# A minibinder against ribosome-binding factor A

Target, ribosome-binding factor A from a Rhodothermaceae bacterium: MSVRTQRVAKLMHREIAGILAREFPDKSMVTVIGARVTRDLSIAYVDVSILVDSTEERQDIFDTLVEHSAAIRKLLAQRIRHQMRAVPSIRFSLDNSQETGRKIDLLLDRIKEQKNNK

Starting design, a 92-residue minibinder with four helices: DIEEDVEIFQIDLRDVEKKLKKREGSEDAELLRELYEVIKKFVYEYIYDEDNDDYFYELIMDLFALFINAYQNPDEDIRKRAERIISRAEDL

This is the structural model for those sequences.
């Protein structure tokens, strides 16, 4: 992944996380745990995790999120119109719990290494 | 923007607190509370980190996801992973 696509992916992650946190209060917590973009910046793939009491409710909320992807993209465009000429389309996926644990271990390794070097 | 990141984290922490109250007295309540305390630890460190390190941001978001998985799917593998991660985080 190029430096440009990595920078855009970070922007997508933070901006979409903010939109979801503010627009989906009190019913469920929708957490963005990863974002990546195509090289032409036309599509952002966004992995989410949804805090609800049941698997059926999780799927219902995810389906609602997917139904609102165009509205979420419109909000995203309003926030970043001065940073990007074109705003990617958003494709949501539910997270993989096994991958999440591996990512946490790697990040803790990085933090431990940083503290040891200080 | 750190202010925006902290706003997002505080919204998510409030939601986690609501779910913890629903699970008071349950078998998994202590595990979930320990995860919550670990998340709060790293949110605090992110706020006061002079470098504003992106991997703290990523870690916090992934810890929220781990909380969600443990809350929704209380299987032994997820519980053991959470316990190990809590132990690692407390040693830092």
């Amino acid at each position: 992944m190029s430096v440009r696509t990595q920078r855009v992916a970070k922007l997508m992650h933070r901006e979409i996380a903010g939109i979801l946190a503010r627009e989906f209060p009190d019913k469920s917590m929708v957490t963005v745990i990863g974002a990546r973009v195509t090289r032409d910046l036309s599509i952002a793939y966004v992995d989410v995790s949804i805090l609800v009491d049941s698997t059926e409710e999780r799927q219902d909320i995810f389906d609602t999120l997917v139904e609102h992807s165009a509205a979420i993209r419109k909000l995203l465009a309003q926030r970043i119109r001065h940073q990007m000429r074109a705003v990617p389309s958003i494709r949501f996926s539910l997270d993989n719990s096994q991958e999440t644990g591996r990512k946490i271990d790697l990040l803790l390794d990085r933090i431990k290494e940083q503290k040891n070097n200080k | 923007d750190i202010e925006e990141d902290v706003e997002i984290f505080q919204i998510d922490l409030r939601d986690v607190e609501k779910k913890l109250k629903k699970r008071e007295g349950s078998e998994d309540a202590e595990l979930l509370r320990e995860l919550y305390e670990v998340i709060k630890k790293f949110v605090y460190e992110y706020i006061y980190d002079e470098d504003n390190d992106d991997y703290f941001y990523e870690l916090i978001m992934d810890l929220f996801a781990l909380f969600i998985n443990a809350y929704q799917n209380p299987d032994e593998d997820i519980r053991k992973r959470a316990e190990r991660i809590i132990s690692r985080a407390e040693d830092l």

The site took in the target's helix around Arg14, the loop leading to Met29, the strands carrying Ile33 and Leu51, and the C-terminal helix, where Ile104, Leu107, Leu108 and Ile111 lie among charged residues. All structures and binding outcomes here were predicted by computation, and none was measured.

## Helix 1 and the length of helix 3

The first variant, Glu4Leu with Glu58Arg, came out far behind the starting design in the prediction. Leu4 gave up the salt bridge to target Arg79, and neighbouring helix 1 residues lost their hold on target Arg14, Gly18 and Ala21. Binder Arg58 still lay against target Leu107. Both substitutions removed an acid, which may have suited this largely basic surface poorly.

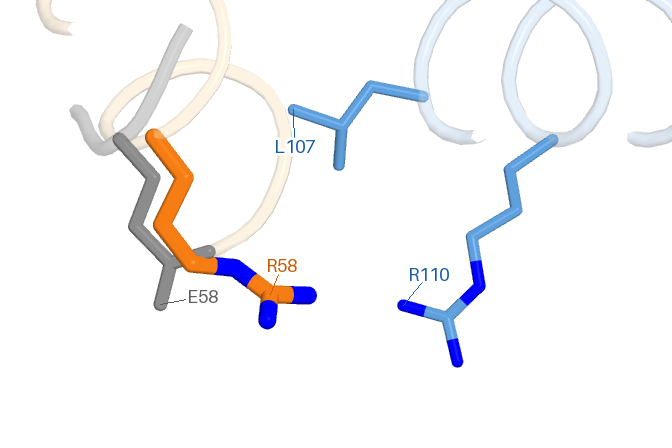
Glu58Arg near target Leu107 and Arg110, with the old side chain gray, the new one orange and target residues blue. Here and below, any dashes link polar atoms that lie close in one sampled model; a bond that most other predictions lack is treated as absent in the text.

Asp12Asn with Leu66Met was predicted to be harmless, leaving the starting design as the running best. Asn12 still rested on target Met29, and Met66 on target Ile104. Each replacement was similar in size to the original, which probably preserved the fit.

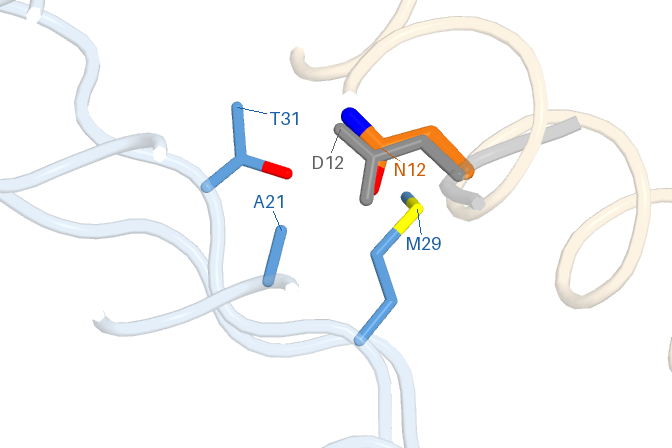
Asp12Asn with target Ala21, Met29 and Thr31.

Combining Asp62Asn and Ala65Leu in helix 3 was expected to reduce affinity sharply. Asn62 stayed beside target Lys103 and Ile104 but lost the salt bridge to the lysine. Leu65 pressed into target Ile33, Asp95 and Thr100, which alanine had only grazed. Helix 1 also lost salt bridges to target Arg14 and Arg79, so the bulkier leucine may have shifted the binder.

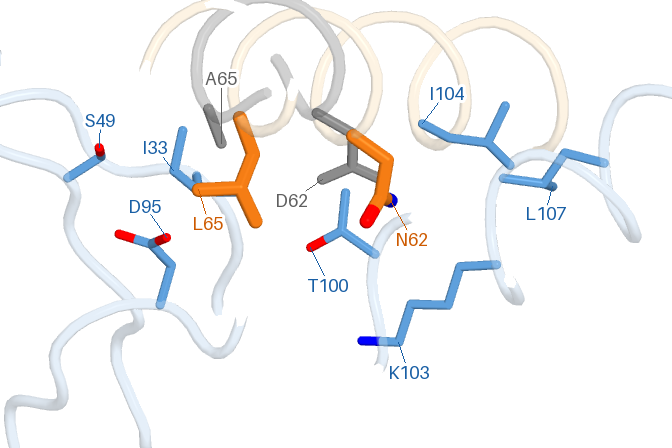
Asp62Asn and Ala65Leu with target residues including Ile33, Asp95, Thr100 and Lys103.

Gln72Trp with Ile85His also fell far behind in the prediction, and the binder could not be placed reliably on the target. Gln72 had hydrogen-bonded to the backbone of target Ile50 and Val52, while Ile85, in helix 4, had covered target Ile104. A bulky ring at the strand or a polar group on the hydrophobic patch could each have been responsible.

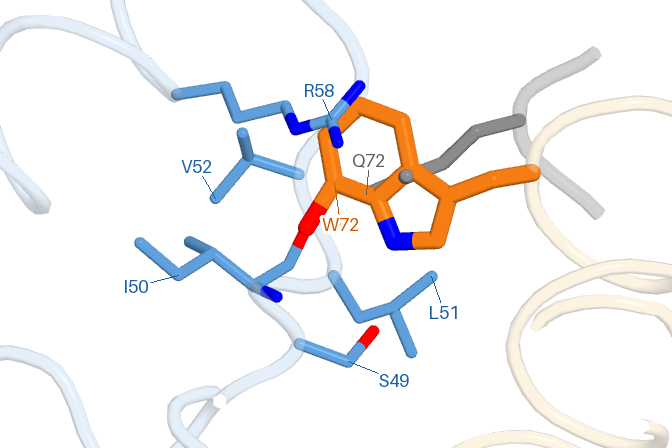
Gln72Trp with target Ser49, Ile50, Leu51, Val52 and Arg58.

## The Met29 loop and the end of helix 3

Asp15Arg with Gln72Ser came out ahead in the prediction and became the running best. Asp15 had simply rested on target Met29. Arg15 kept that contact, reached target Asp26 and hydrogen-bonded to the backbone of target Ala21, Phe24 and Ser28, as suits a long side chain rich in donors. Ser72 gave up glutamine's hydrogen bonds and only brushed the strand. The arginine offered the more visible explanation, although neither substitution was tested alone.

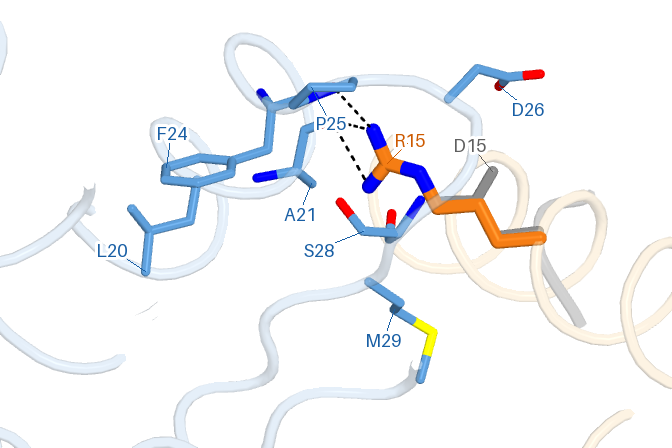
Asp15Arg with target residues including Ala21, Phe24, Asp26, Ser28 and Met29.

Arg15Gln with Asn73Gln was predicted to be neutral and was not kept. Gln15 retained the contact with target Met29 but lost the backbone hydrogen bonds, while Gln73, just beyond helix 3, gained a hydrogen bond to target Arg58. Either the changes offset each other or arginine's bonds mattered less than they appeared to.

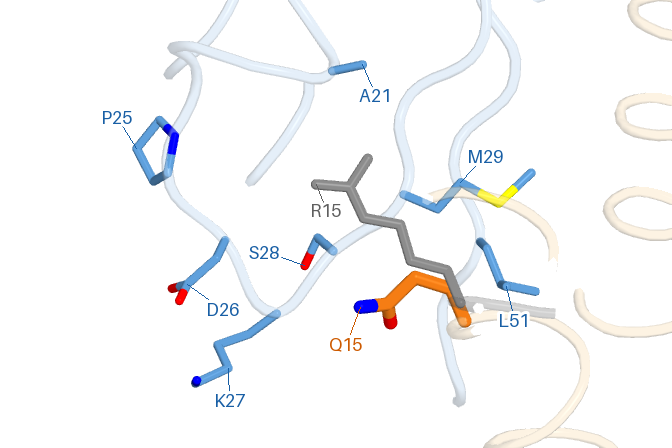
Arg15Gln with target Ala21, the loop from Pro25 to Met29, and Leu51.

Asn73Asp with Arg84His likewise drew level with the running best in the prediction and was set aside. Asp73 formed a salt bridge with target Arg58, which asparagine had hardly reached. His84 replaced a salt bridge to target Asp105 with a hydrogen bond, and binder Asp62 lost its pairing with target Lys103. Gains and losses may have cancelled.

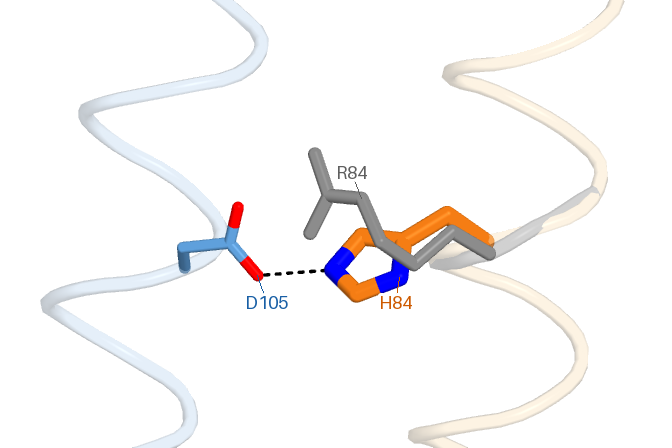
Arg84His with target Asp105.

## The hydrophobic patches and their polar rim

Together, Val16Leu, Leu59Phe and Ile85Val were predicted to be harmful. Leu16 and Val85 kept their respective partners, target Met29 and Ile104. Phe59 stayed on target Leu107 and Leu108 but traded Ile104 for Ile111, and binder Phe42 lost contact with target Leu108. The ring may have fitted this patch less well than leucine, though the other substitutions could have contributed.

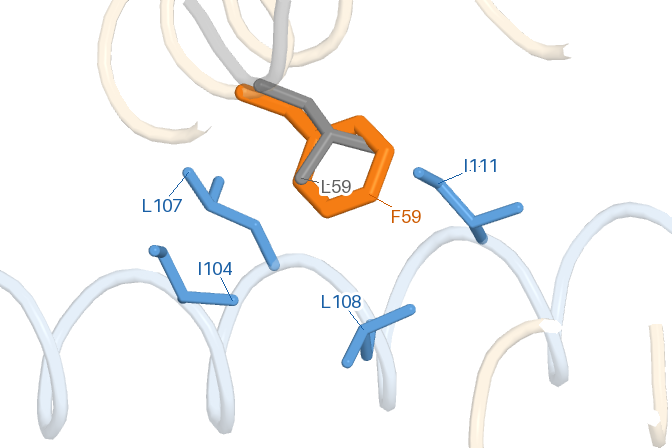
Leu59Phe with target Ile104, Leu107, Leu108 and Ile111.

Ile68Val with Asn69His left predicted affinity essentially unchanged and was not carried forward. The shorter Val68 held target Ile50 and Leu51 but no longer reached Met29 or Ser49. His69 hydrogen-bonded to target Asp95 and leaned on Ser97, where asparagine had been only loosely engaged, perhaps making up the difference.

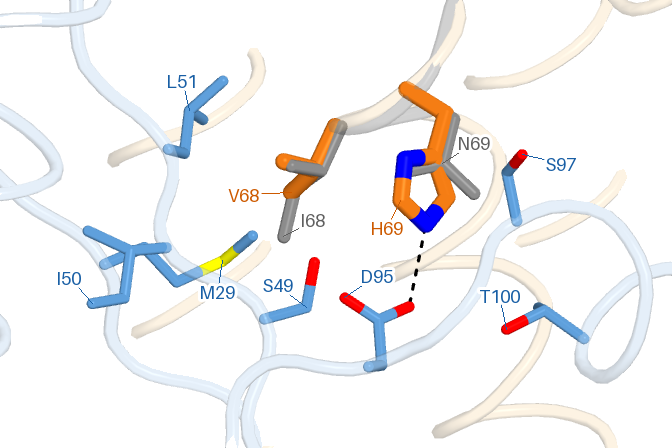
Ile68Val and Asn69His with target residues including Met29, Ile50, Leu51, Asp95 and Ser97.

The prediction was also indifferent to Glu4Asp with Asp53Pro, so the running best stood. Asp4 lost the salt bridge to target Arg79 and sat near the like-charged target Glu15. Binder Asp53, in a loop, had just skimmed target Gln114, and proline made no lasting contact. The Arg79 bridge therefore seemed dispensable.

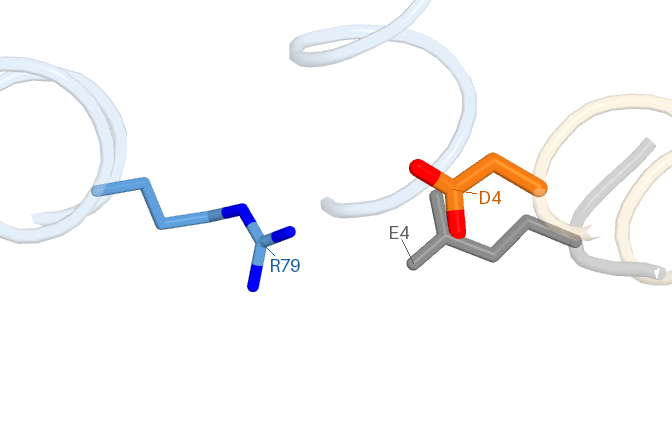
Glu4Asp with target Arg79.

## Helix 3 between Arg14 and the target's C-terminal helix

Tyr57Ala with Glu58Asp came out behind in the prediction. Tyrosine had lain against target Arg14, which alanine could scarcely reach. Asp58 kept target Leu107 and gained a salt bridge to Arg14, but binder Asp62 lost its bridge to target Lys103. The new charge pair apparently did not make up for the missing ring and the other losses.

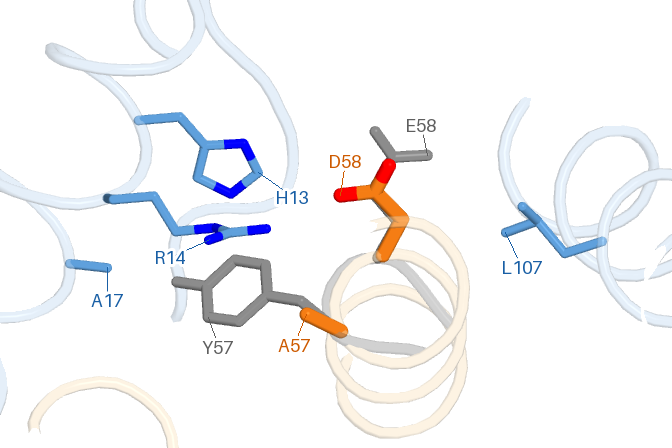
Glu58Asp and Tyr57Ala with target His13, Arg14, Ala17 and Leu107.

The variant carrying Glu50Asn, Phe56Tyr and Asp62Asn was expected to enhance affinity and became the running best. Binder position 50 made no stable target contact before or after, and Tyr56 sat on target Ile111 as phenylalanine had. Asn62 exchanged the salt bridge to target Lys103 for a hydrogen bond to the backbone of target Ile33, using an amide donor that aspartate lacks. Binder Asn69 also gained a hydrogen bond to target Asp95. No single substitution could be credited, but the result cast suspicion on Ala65Leu in the earlier variant containing Asp62Asn.

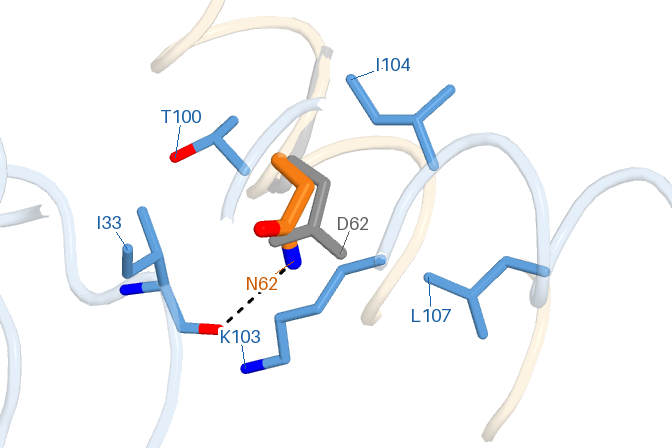
Asp62Asn with target Ile33, Thr100, Lys103, Ile104 and Leu107.

Leu66Phe with Ile68Phe was predicted to be very harmful. Phe66 remained on target Ile104. Phe68 kept the target strand from Ser49 to Leu51 but moved from Met29 to Thr31, and binder Phe64 lost target Met29 as well. Since methionine at 66 and valine at 68 had been tolerated, the rigid rings probably crowded this face.

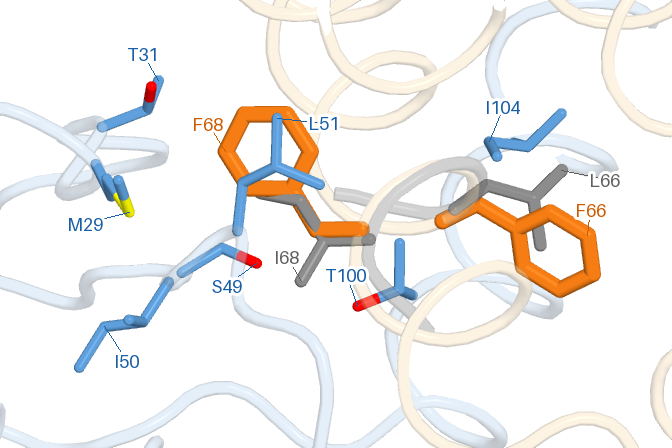
Ile68Phe and Leu66Phe with target residues including Met29, Thr31, Leu51 and Ile104.

Ile8Ser with Leu59Ile was expected to reduce affinity. Ile8 had covered target Gly18 and Ala21, a small-residue surface that serine only grazed. Ile59 kept leucine's partners, target Ile104, Leu107, Leu108 and Ile111. Lost hydrophobic cover on helix 1 was the more obvious cause, although the different branching at 59 may also have mattered.

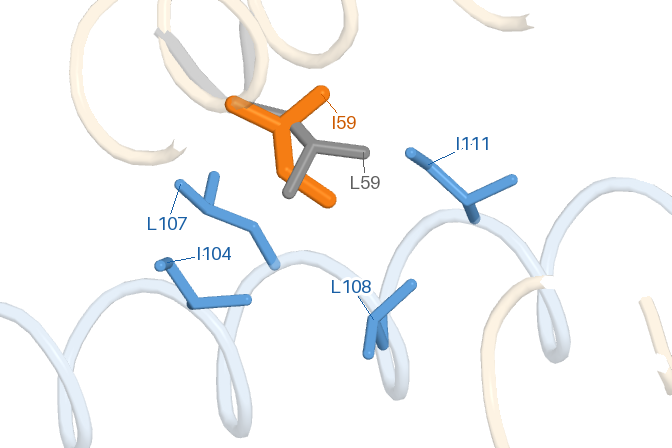
Leu59Ile with target Ile104, Leu107, Leu108 and Ile111.

## The His13–Arg14 surface and the binder's C-terminus

Tyr57Asn with Met61Leu trailed the running best in the prediction. Asn57 lost tyrosine's contacts with target His13 and Arg14, and binder Asp54 lost its salt bridge to that arginine. Leu61 settled against target His13, which methionine had only brushed, but this seemingly could not replace the ring.

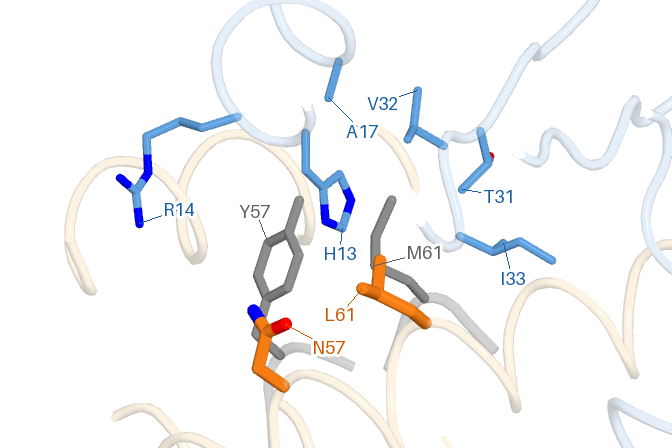
Met61Leu and Tyr57Asn with target His13, Arg14, Ala17, Thr31, Val32 and Ile33.

Tyr57His with Leu92Met was predicted to be harmful. His57 kept target Arg14 but lost His13. The terminal Met92 added target Leu108 and Ile111 to leucine's contacts with Lys112 and Lys115, while binder Phe67 lost target Leu51. Histidine's smaller, more polar ring may have been a poor substitute for tyrosine's.

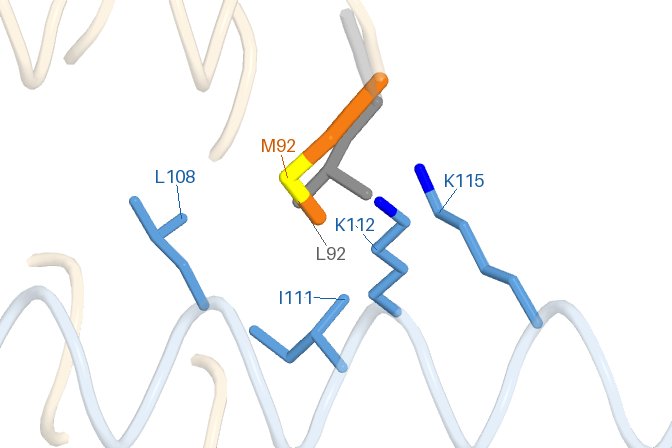
Leu92Met with target Leu108, Ile111, Lys112 and Lys115.

Tyr57Phe with Ala65Gly was predicted to be helpful and became the running best. Phe57 preserved the contacts with target His13 and Arg14, suggesting that the six-membered ring mattered more than the hydroxyl. Gly65 gave up alanine's close contact with target Ile33, and binder Asn62 now lay against that residue, while binder Asn73 hydrogen-bonded to target Arg58. Removing the methyl may have let helix 3 seat better, though its effect was not isolated.

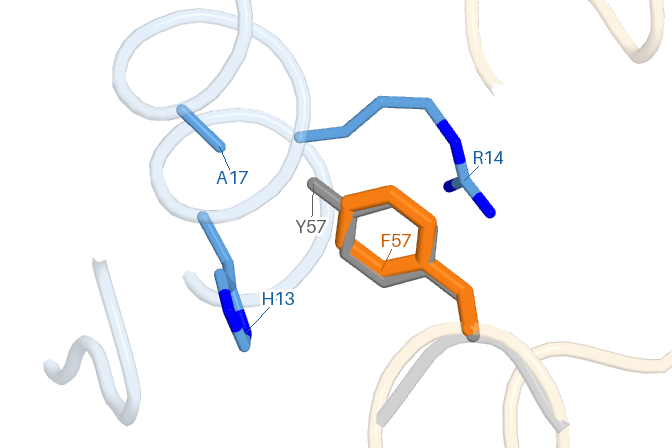
Tyr57Phe with target His13, Arg14 and Ala17.

## The whole interface

The best design overall carried Asp15Arg, Glu50Asn, Phe56Tyr, Tyr57Phe, Asp62Asn, Ala65Gly and Gln72Ser. It came out far ahead of the starting design in the prediction, with a confidently modelled interface.

Final sequence: DIEEDVEIFQIDLRRVEKKLKKREGSEDAELLRELYEVIKKFVYEYIYDNDNDDYYFELIMNLFGLFINAYSNPDEDIRKRAERIISRAEDL

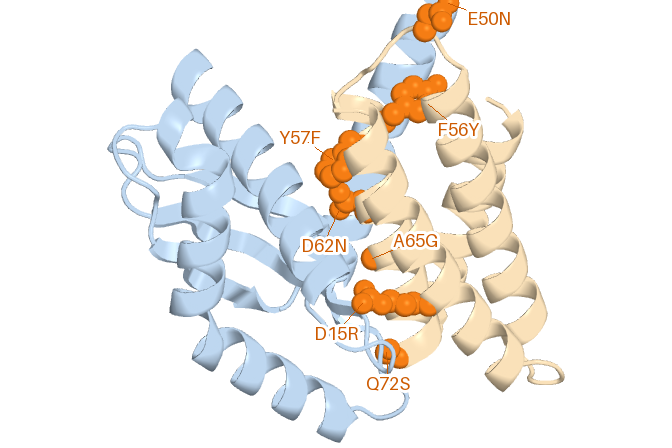
The final complex, with the target pale blue, the binder pale orange and side chains that differ from the start as orange spheres.

Every variant combined substitutions, so preferences at single positions remained inferences. The predictions favored hydrophobic cover centred on helix 3: binder Tyr56, Leu59, Leu63, Leu66 and Ile85 on the target's C-terminal helix, and binder Phe64, Phe67 and Ile68 over target Met29 and Leu51. They also favored a hydrophobic residue at binder position 8, a six-membered aromatic ring at 57 against target His13 and Arg14, and very little side chain at 65.

Around that core, the favored design placed hydrogen-bonding side chains at binder positions 15, 62 and 72, facing target backbone. It kept binder Asp5 and Asp54 against target Arg14, and binder Arg84 and Arg88 against target Asp105.

The predictions argued against phenylalanine at binder positions 59, 66 or 68, leucine at 65, tryptophan at 72, small or more polar residues at 8, 57 or 85, and stripping the acids from both 4 and 58.